Mutating a nanobody against a DUF4911 domain-containing protein

The starting design is a nanobody (VHH) modelled with all three CDR loops against a DUF4911 domain-containing protein from unclassified Desulfobacteraceae. Every structure and binding outcome here comes from computation, not measurement.

Target sequence: METIRKYYRAERKDIGFLRFIFEACDGIAVLTTLDPAQGRVVLCIAPGCESEAEMVLQCTNIRMEEITEGETTWR

Starting nanobody, numbered sequentially rather than by an antibody scheme: QVQLQESGGGLVQAGGSLRLSCAVSGSVLRIIKGDWYRQAPGKQRELVASLFIRDRIYYADSVKGRFTITRDNAKNTVYLQMNSLKPEDTAVYYCHAFVRGGSGGRSLGNYWGQGTQVTVSS

Predicted starting complex, target first:
């Protein structure tokens, strides 16, 4: 089954902690850093775990902005 | 099923200390976040302290330097050590936890205890 990808911008200081929290919730989602300077990350969510991934994000109280895939400054 | 039980509340003189305990029982694989909230009469419930796994900690400004949140993973218990207590700390204290549990760690949930009264007299 394919993973679901959601893209976010978060403060750079919070990215390590976010990745850490999702590691503690293994099997739900994996957070990968795309651009640490701009705070771009992708959350790769296991099929059927979208609600659980949202619960994890909400428990952190970290401000995040959902963004679109692939937007780059070189375009 | 996951259950939270607070203990350690009571009556104490200003300047005194109490230690609250929050035991998390049931099908618990991992406590992701443990929190203490409090609610004084006529006020909204407020977050006092949070402890995430791997020890990221938050304290409300009103309790910094006086309260310490800790945990004992072997007992699935979160503690709040309250020192230098003031009458303003009088409230019902609630434990909250975000818990990964269930058979095989399949569930996530937010769970609340029923609260324990802390009364600080002048």
């Amino acid at each position: 089954m394919e993973t679901i990808r959601k893209y976010y911008r978060a403060e750079r200081k919070d990215i390590g902690f976010l990745r850490f929290i999702f590691e503690a919730c293994d099997g739900i989602a994996v957070l990968t850093t795309l651009d640490p300077a701009q705070g771009r990350v992708v959350l790769c969510i296991a099929p059927g775990c979208e609600s659980e991934a949202e619960m994890v994000l909400q428990c952190t109280n970290i401000r995040m902005e959902e963004i679109t895939e692939g937007e780059t400054t070189w375009r | 099923q996951v259950q939270l039980q607070e203990s350690g509340g009571g009556l104490v003189q200003a300047g005194g200390s109490l230690r609250l305990s929050c035991a998390v029982s049931g099908s618990v694989l991992r406590i992701i976040k443990g929190d203490w909230y409090r609610q004084a009469p006529g006020k909204q419930r407020e977050l006092v302290a949070s402890l995430f796994i791997r020890d990221r900690i938050y304290y409300a400004d009103s309790v910094k330097g006086r309260f310490t949140i800790t945990r004992d993973n072997a007992k699935n218990t979160v503690y709040l050590q309250m020192n230098s207590l003031k009458p303003e700390d009088t409230a019902v204290y609630y434990c909250h936890a975000f818990v990964r549990g269930g058979s095989g760690g399949r569930s996530l949930g937010n769970y609340w205890g029923q609260g324990t009264q802390v009364t600080v007299s002048s």

In CDR1, I32 packs on target C25, while R30 and K33 hydrogen-bond to the target backbone at A24 and C59. In CDR2, F52 rests on target F17, C59 and T60, R54 lies on F20, and R56 forms a salt bridge with D14. In CDR3, F98 covers helical target residues M55, V56 and C59, R100 pairs with loop residue D26, and L108 meets I28 and E52. This design is the first running best, and all mutations are in the nanobody.

1. Q: How do R56Y and L108Y change predicted binding? A: They erode it sharply, and no reliable pose emerges. Tyrosine cannot reproduce the salt bridge from R56 to target D14, and its ring may crowd target I28 and E52 where L108 sits. Either could be responsible.

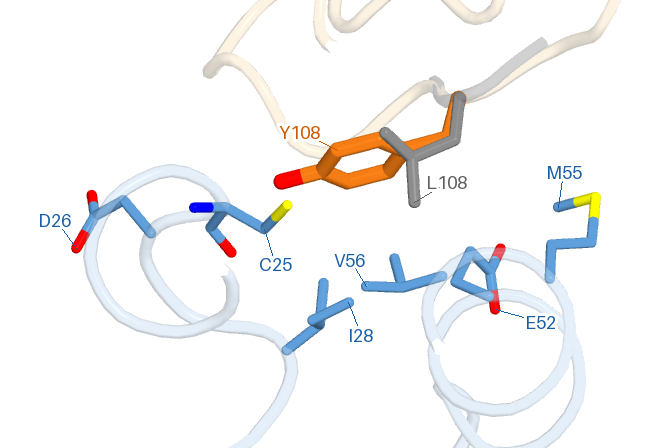
L108Y near target C25, I28 and E52, with the old side chain gray, the new one orange and target residues blue. Throughout, dashed lines are the polar contacts of just the one model drawn; the description keeps to bonds found in a majority of the models.

2. Q: Is predicted binding increased, decreased or unchanged by R100K? A: Increased, making this the running best. Lysine gives up the salt bridge with target D26 but hydrogen-bonds to the backbone of both C25 and D26, and nanobody L108 gains contact with C25. The compact amine may suit this junction of helix and loop better than arginine's broad tip.

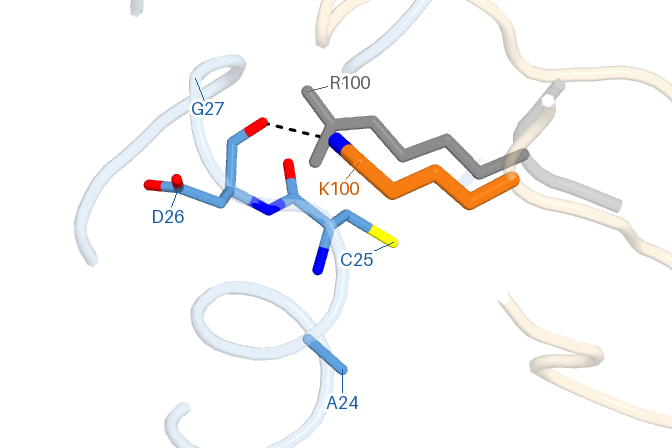
R100K beside target A24, C25, D26 and G27.

3. Q: What is expected of F98I relative to the running best? A: Binding is likely impaired. Isoleucine keeps target M55 and C59 but loses V56. Nanobody N110 picks up M55, apparently too little to make up for the missing ring, so F98 stays.

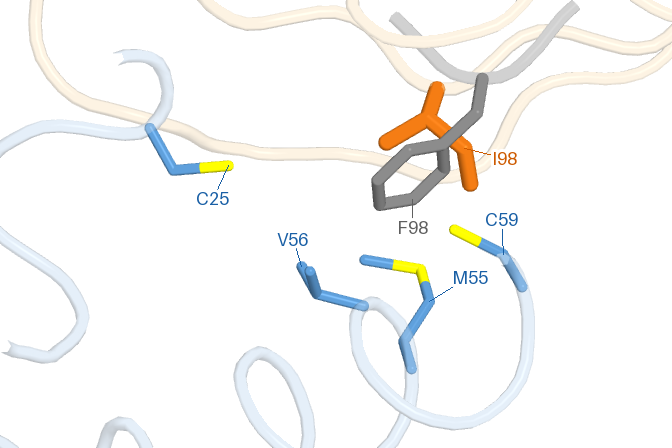
F98I with target M55, V56 and C59.

4. Q: Are I32W and R54Y a predicted gain of affinity? A: No, predicted affinity falls steeply, with no dependable pose. In the running best, I32 fits against target I21, A24 and C25, while R54 lies on F17 and F20 and hydrogen-bonds to the G16 backbone. Tryptophan may be too bulky, or tyrosine may miss that bond.

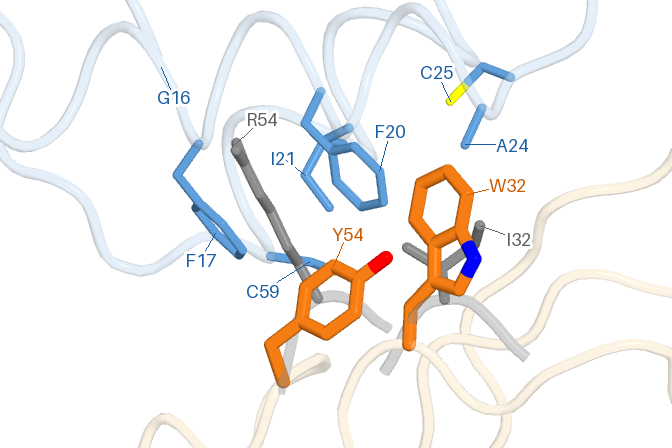
I32W and R54Y near target G16, F17, F20, I21 and C25.

5. Q: What do R56K and K100G do to modelled binding? A: They weaken it greatly, leaving the pose uncertain. Glycine removes the side chain that bonds to target C25 and D26, and lysine may not match arginine's reach to target D14. Both ends of the interface could suffer.

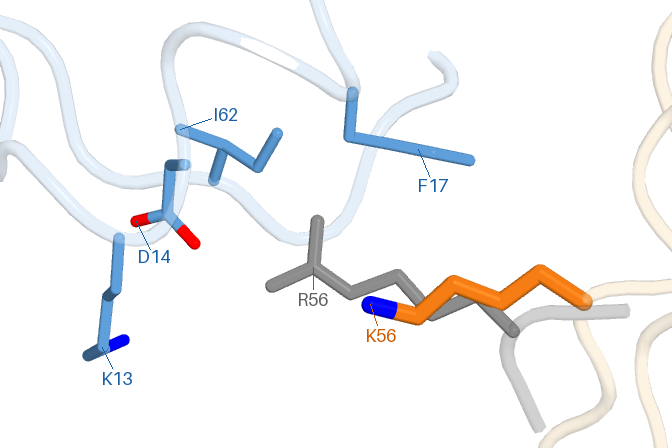
R56K near target K13, D14 and F17.

6. Q: Do F52Y and N110S raise, lower or preserve predicted binding? A: They lower it. Y52 adds a hydrogen bond to the target T60 backbone but leaves C59, and nanobody R30 and K100 lose packing on target A24 and C25. S110, like asparagine, only grazes target M55. The hydroxyl on Y52 may displace the ring, though its effect is not isolated.

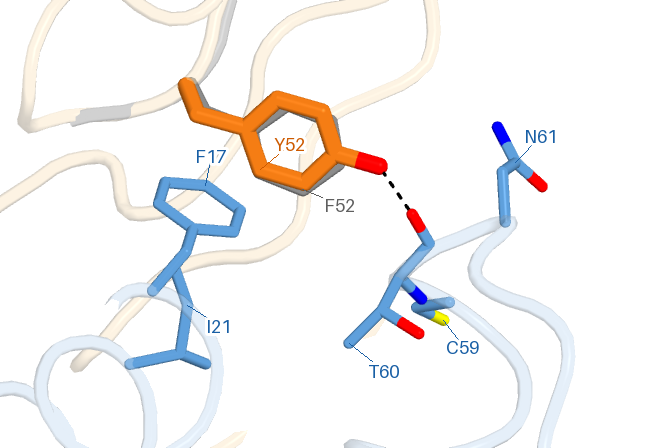
F52Y with target F17, C59 and T60.

7. Q: How should F52W and I53H compare with the running best? A: Binding is likely much impaired, and no trustworthy pose is found. Tryptophan may overfill the space among target F17, C59 and T60, while histidine brings polarity to where I53 touches target F20.

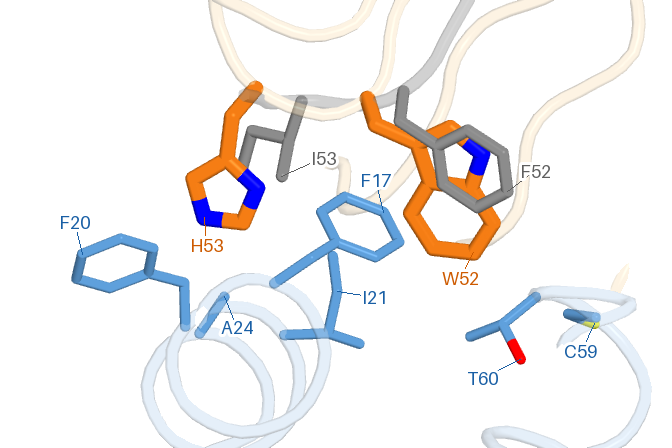
F52W and I53H near target F17, F20, C59 and T60.

8. Q: Do F98M and N110H improve predicted affinity? A: No, they reduce it heavily, and the model cannot place the binder with confidence. Flexible methionine may cover target M55, V56 and C59 less well than the ring, or histidine may fit poorly beside M55.

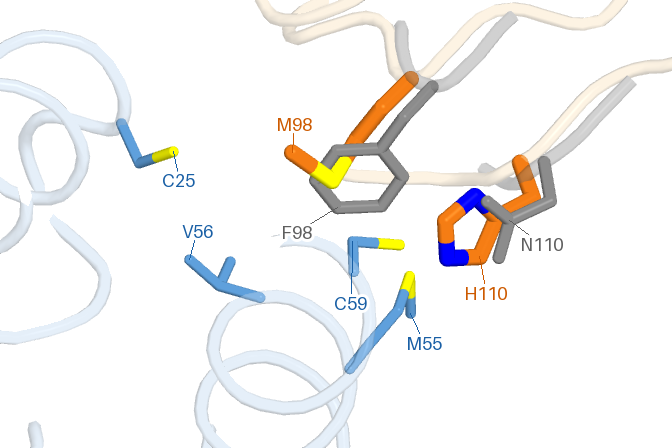
F98M and N110H near target M55, V56 and C59.

9. Q: How do G105N and R106V affect predicted binding? A: They leave it about as is, and neither is kept. G105 only skims the target, whereas R106 packs on target I28 and C49 and bonds to the P47 backbone. Neither replacement holds a steady contact, suggesting that those interactions are dispensable.

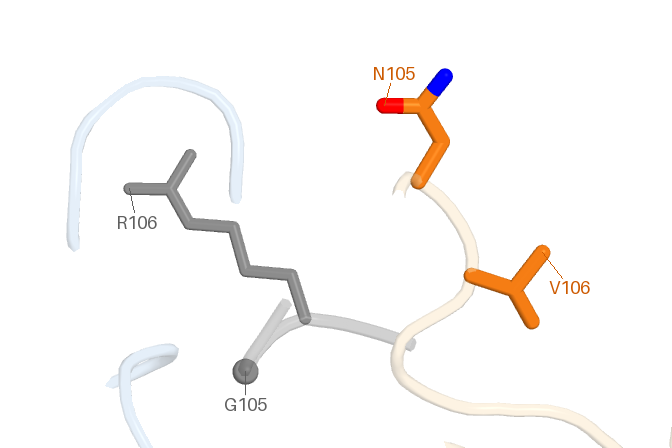
R106V and G105N, with the old binder laid onto the new pose and no target residue close enough to draw.

10. Q: Is modelled binding increased, decreased or unchanged by R30H? A: Essentially unchanged, so R30 stays. Histidine still packs on target A24 but loses the backbone hydrogen bond, and nanobody L108 leaves target C25. That bond seems to contribute little.

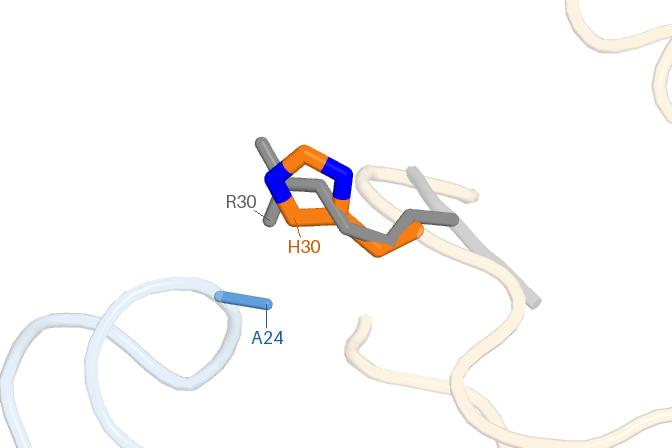
R30H beside target A24.

11. Q: What is expected of L108Y alone, relative to the running best? A: Binding is likely severely impaired, with no reliable pose. Leucine nestles among target C25, I28 and E52, where a longer, rigid ring probably cannot fit. This mutation could by itself account for variant 1.

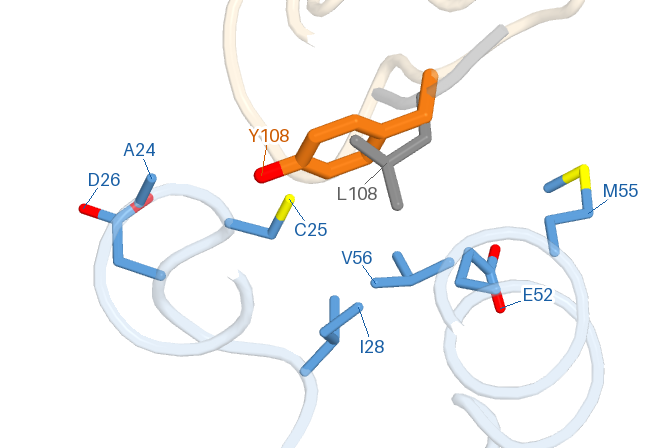
L108Y with target C25, I28 and E52.

12. Q: Are G101Y and R106P a predicted gain of affinity? A: Yes, predicted affinity improves, and both enter the running best. P106 packs on target C49 and E52, replacing arginine's contacts with I28 and P47. Nanobody R30 gains a salt bridge with target D26, and I53 meets target A24. Y101, like glycine, makes no lasting target contact. Either mutation may help by stiffening CDR3.

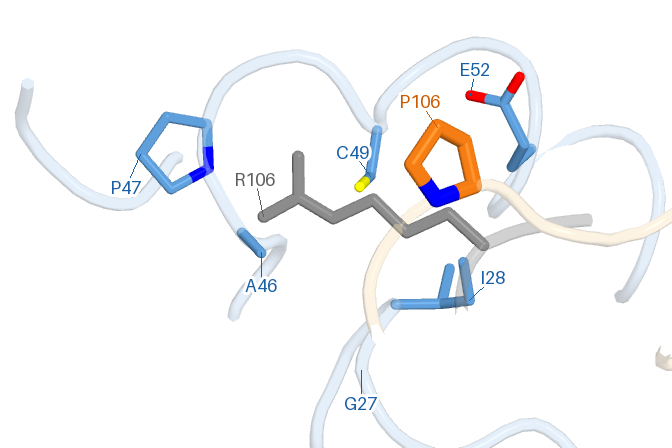
R106P near target I28, P47, C49 and E52.

13. Q: How do F98I and G109L change computed binding? A: They erode it. I98 again loses target V56, and L109 merely brushes M55, as glycine does. Despite some new contacts elsewhere, nanobody R30 and K100 lose salt bridges that the running best makes with target D26. Variant 3 suggests that F98I is at least partly responsible.

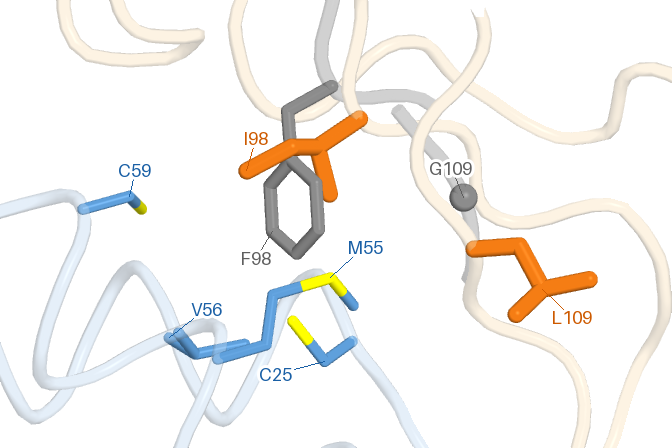
F98I and G109L near target M55, V56 and C59.

14. Q: Do R56K and G109E raise, lower or preserve predicted binding? A: They lower it. K56 still touches target F17 but loses the D14 salt bridge, so positive charge alone seems insufficient. E109 hardly reaches target M55, and new backbone bonds from nanobody S107 and L108 to target E52 do not rescue the variant.

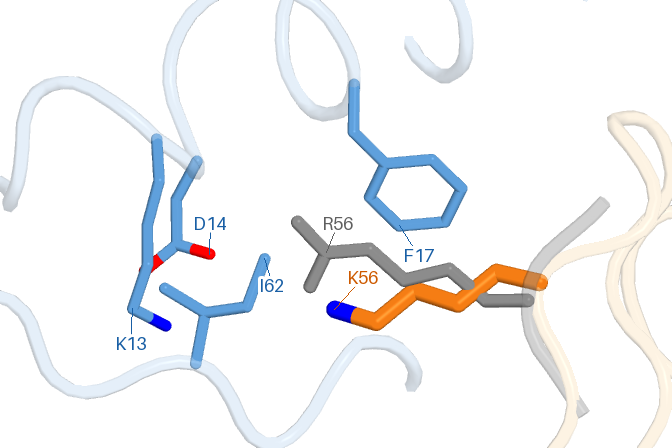
R56K with target K13, D14 and F17.

15. Q: How should F98L and N110L compare with the running best? A: Binding is likely improved, and both are carried forward. L98 loses target V56, as isoleucine does, but L110 now joins it on M55 and C59, which asparagine scarcely engages. Nanobody F52 gains target I21 and G104 bonds to D26, although the D26 salt bridges go. The leucines may cover this hydrophobic helix face better together; neither is tested alone.

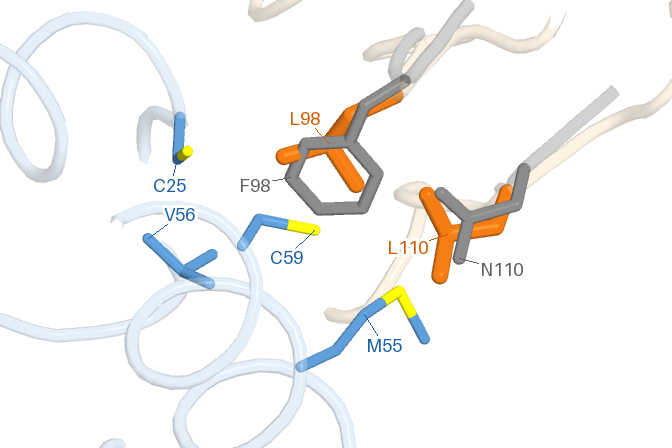
F98L and N110L with target M55, V56 and C59.

16. Q: Do S103G and L110I improve predicted affinity? A: No, they reduce it sharply. I110 still packs on target M55 and C59, and G103 loses only a glancing touch on target D26. Nanobody F52, R56 and G104 lose contacts while K33, I53 and L98 gain others, so the contacts do not explain so large a drop.

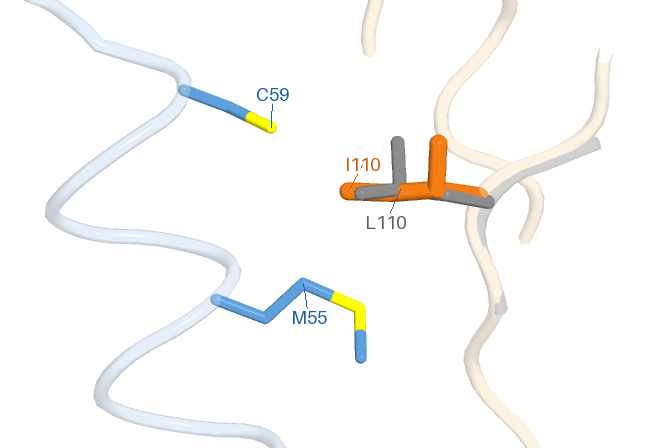
L110I beside target M55 and C59.

The overall best is variant 15, carrying F98L, R100K, G101Y, R106P and N110L. It has a confidently modelled interface and is predicted to bind far better than the starting design.

Final sequence: QVQLQESGGGLVQAGGSLRLSCAVSGSVLRIIKGDWYRQAPGKQRELVASLFIRDRIYYADSVKGRFTITRDNAKNTVYLQMNSLKPEDTAVYYCHALVKYGSGGPSLGLYWGQGTQVTVSS

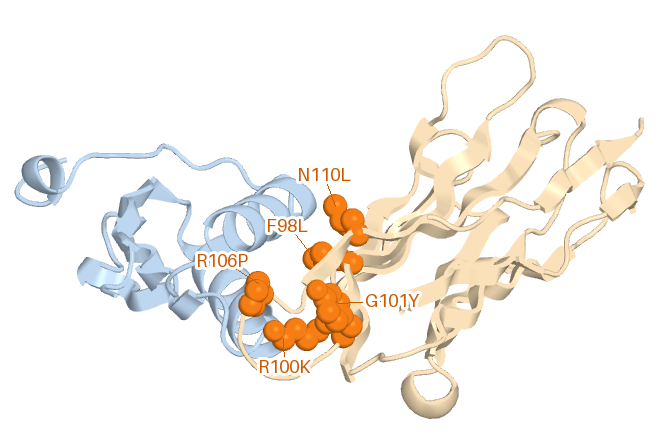
The whole final complex, with the target pale blue, the binder pale orange and side chains that differ from the start as orange spheres.

Against this target, the predictions favor closely fitted hydrophobic side chains on the helices: nanobody I32 on target I21, A24 and C25, F52 on F17, I21, C59 and T60, and leucines at 98 and 110 together on M55 and C59. Beside the target's loops, they favor L108 against I28 and E52, and P106, introduced with Y101, against C49. The preferred polar anchors are arginine at nanobody 56 for target D14 and lysine at 100 for the backbone of C25 and D26. Nanobody positions 30 and 105 appear more tolerant.

The predictions argue against tyrosine at nanobody 108 and isoleucine at 98, each tested alone. On the weaker evidence of paired mutations, they also disfavor larger rings at 32 and 52, replacing R56, removing the side chain at 100, and isoleucine at 110.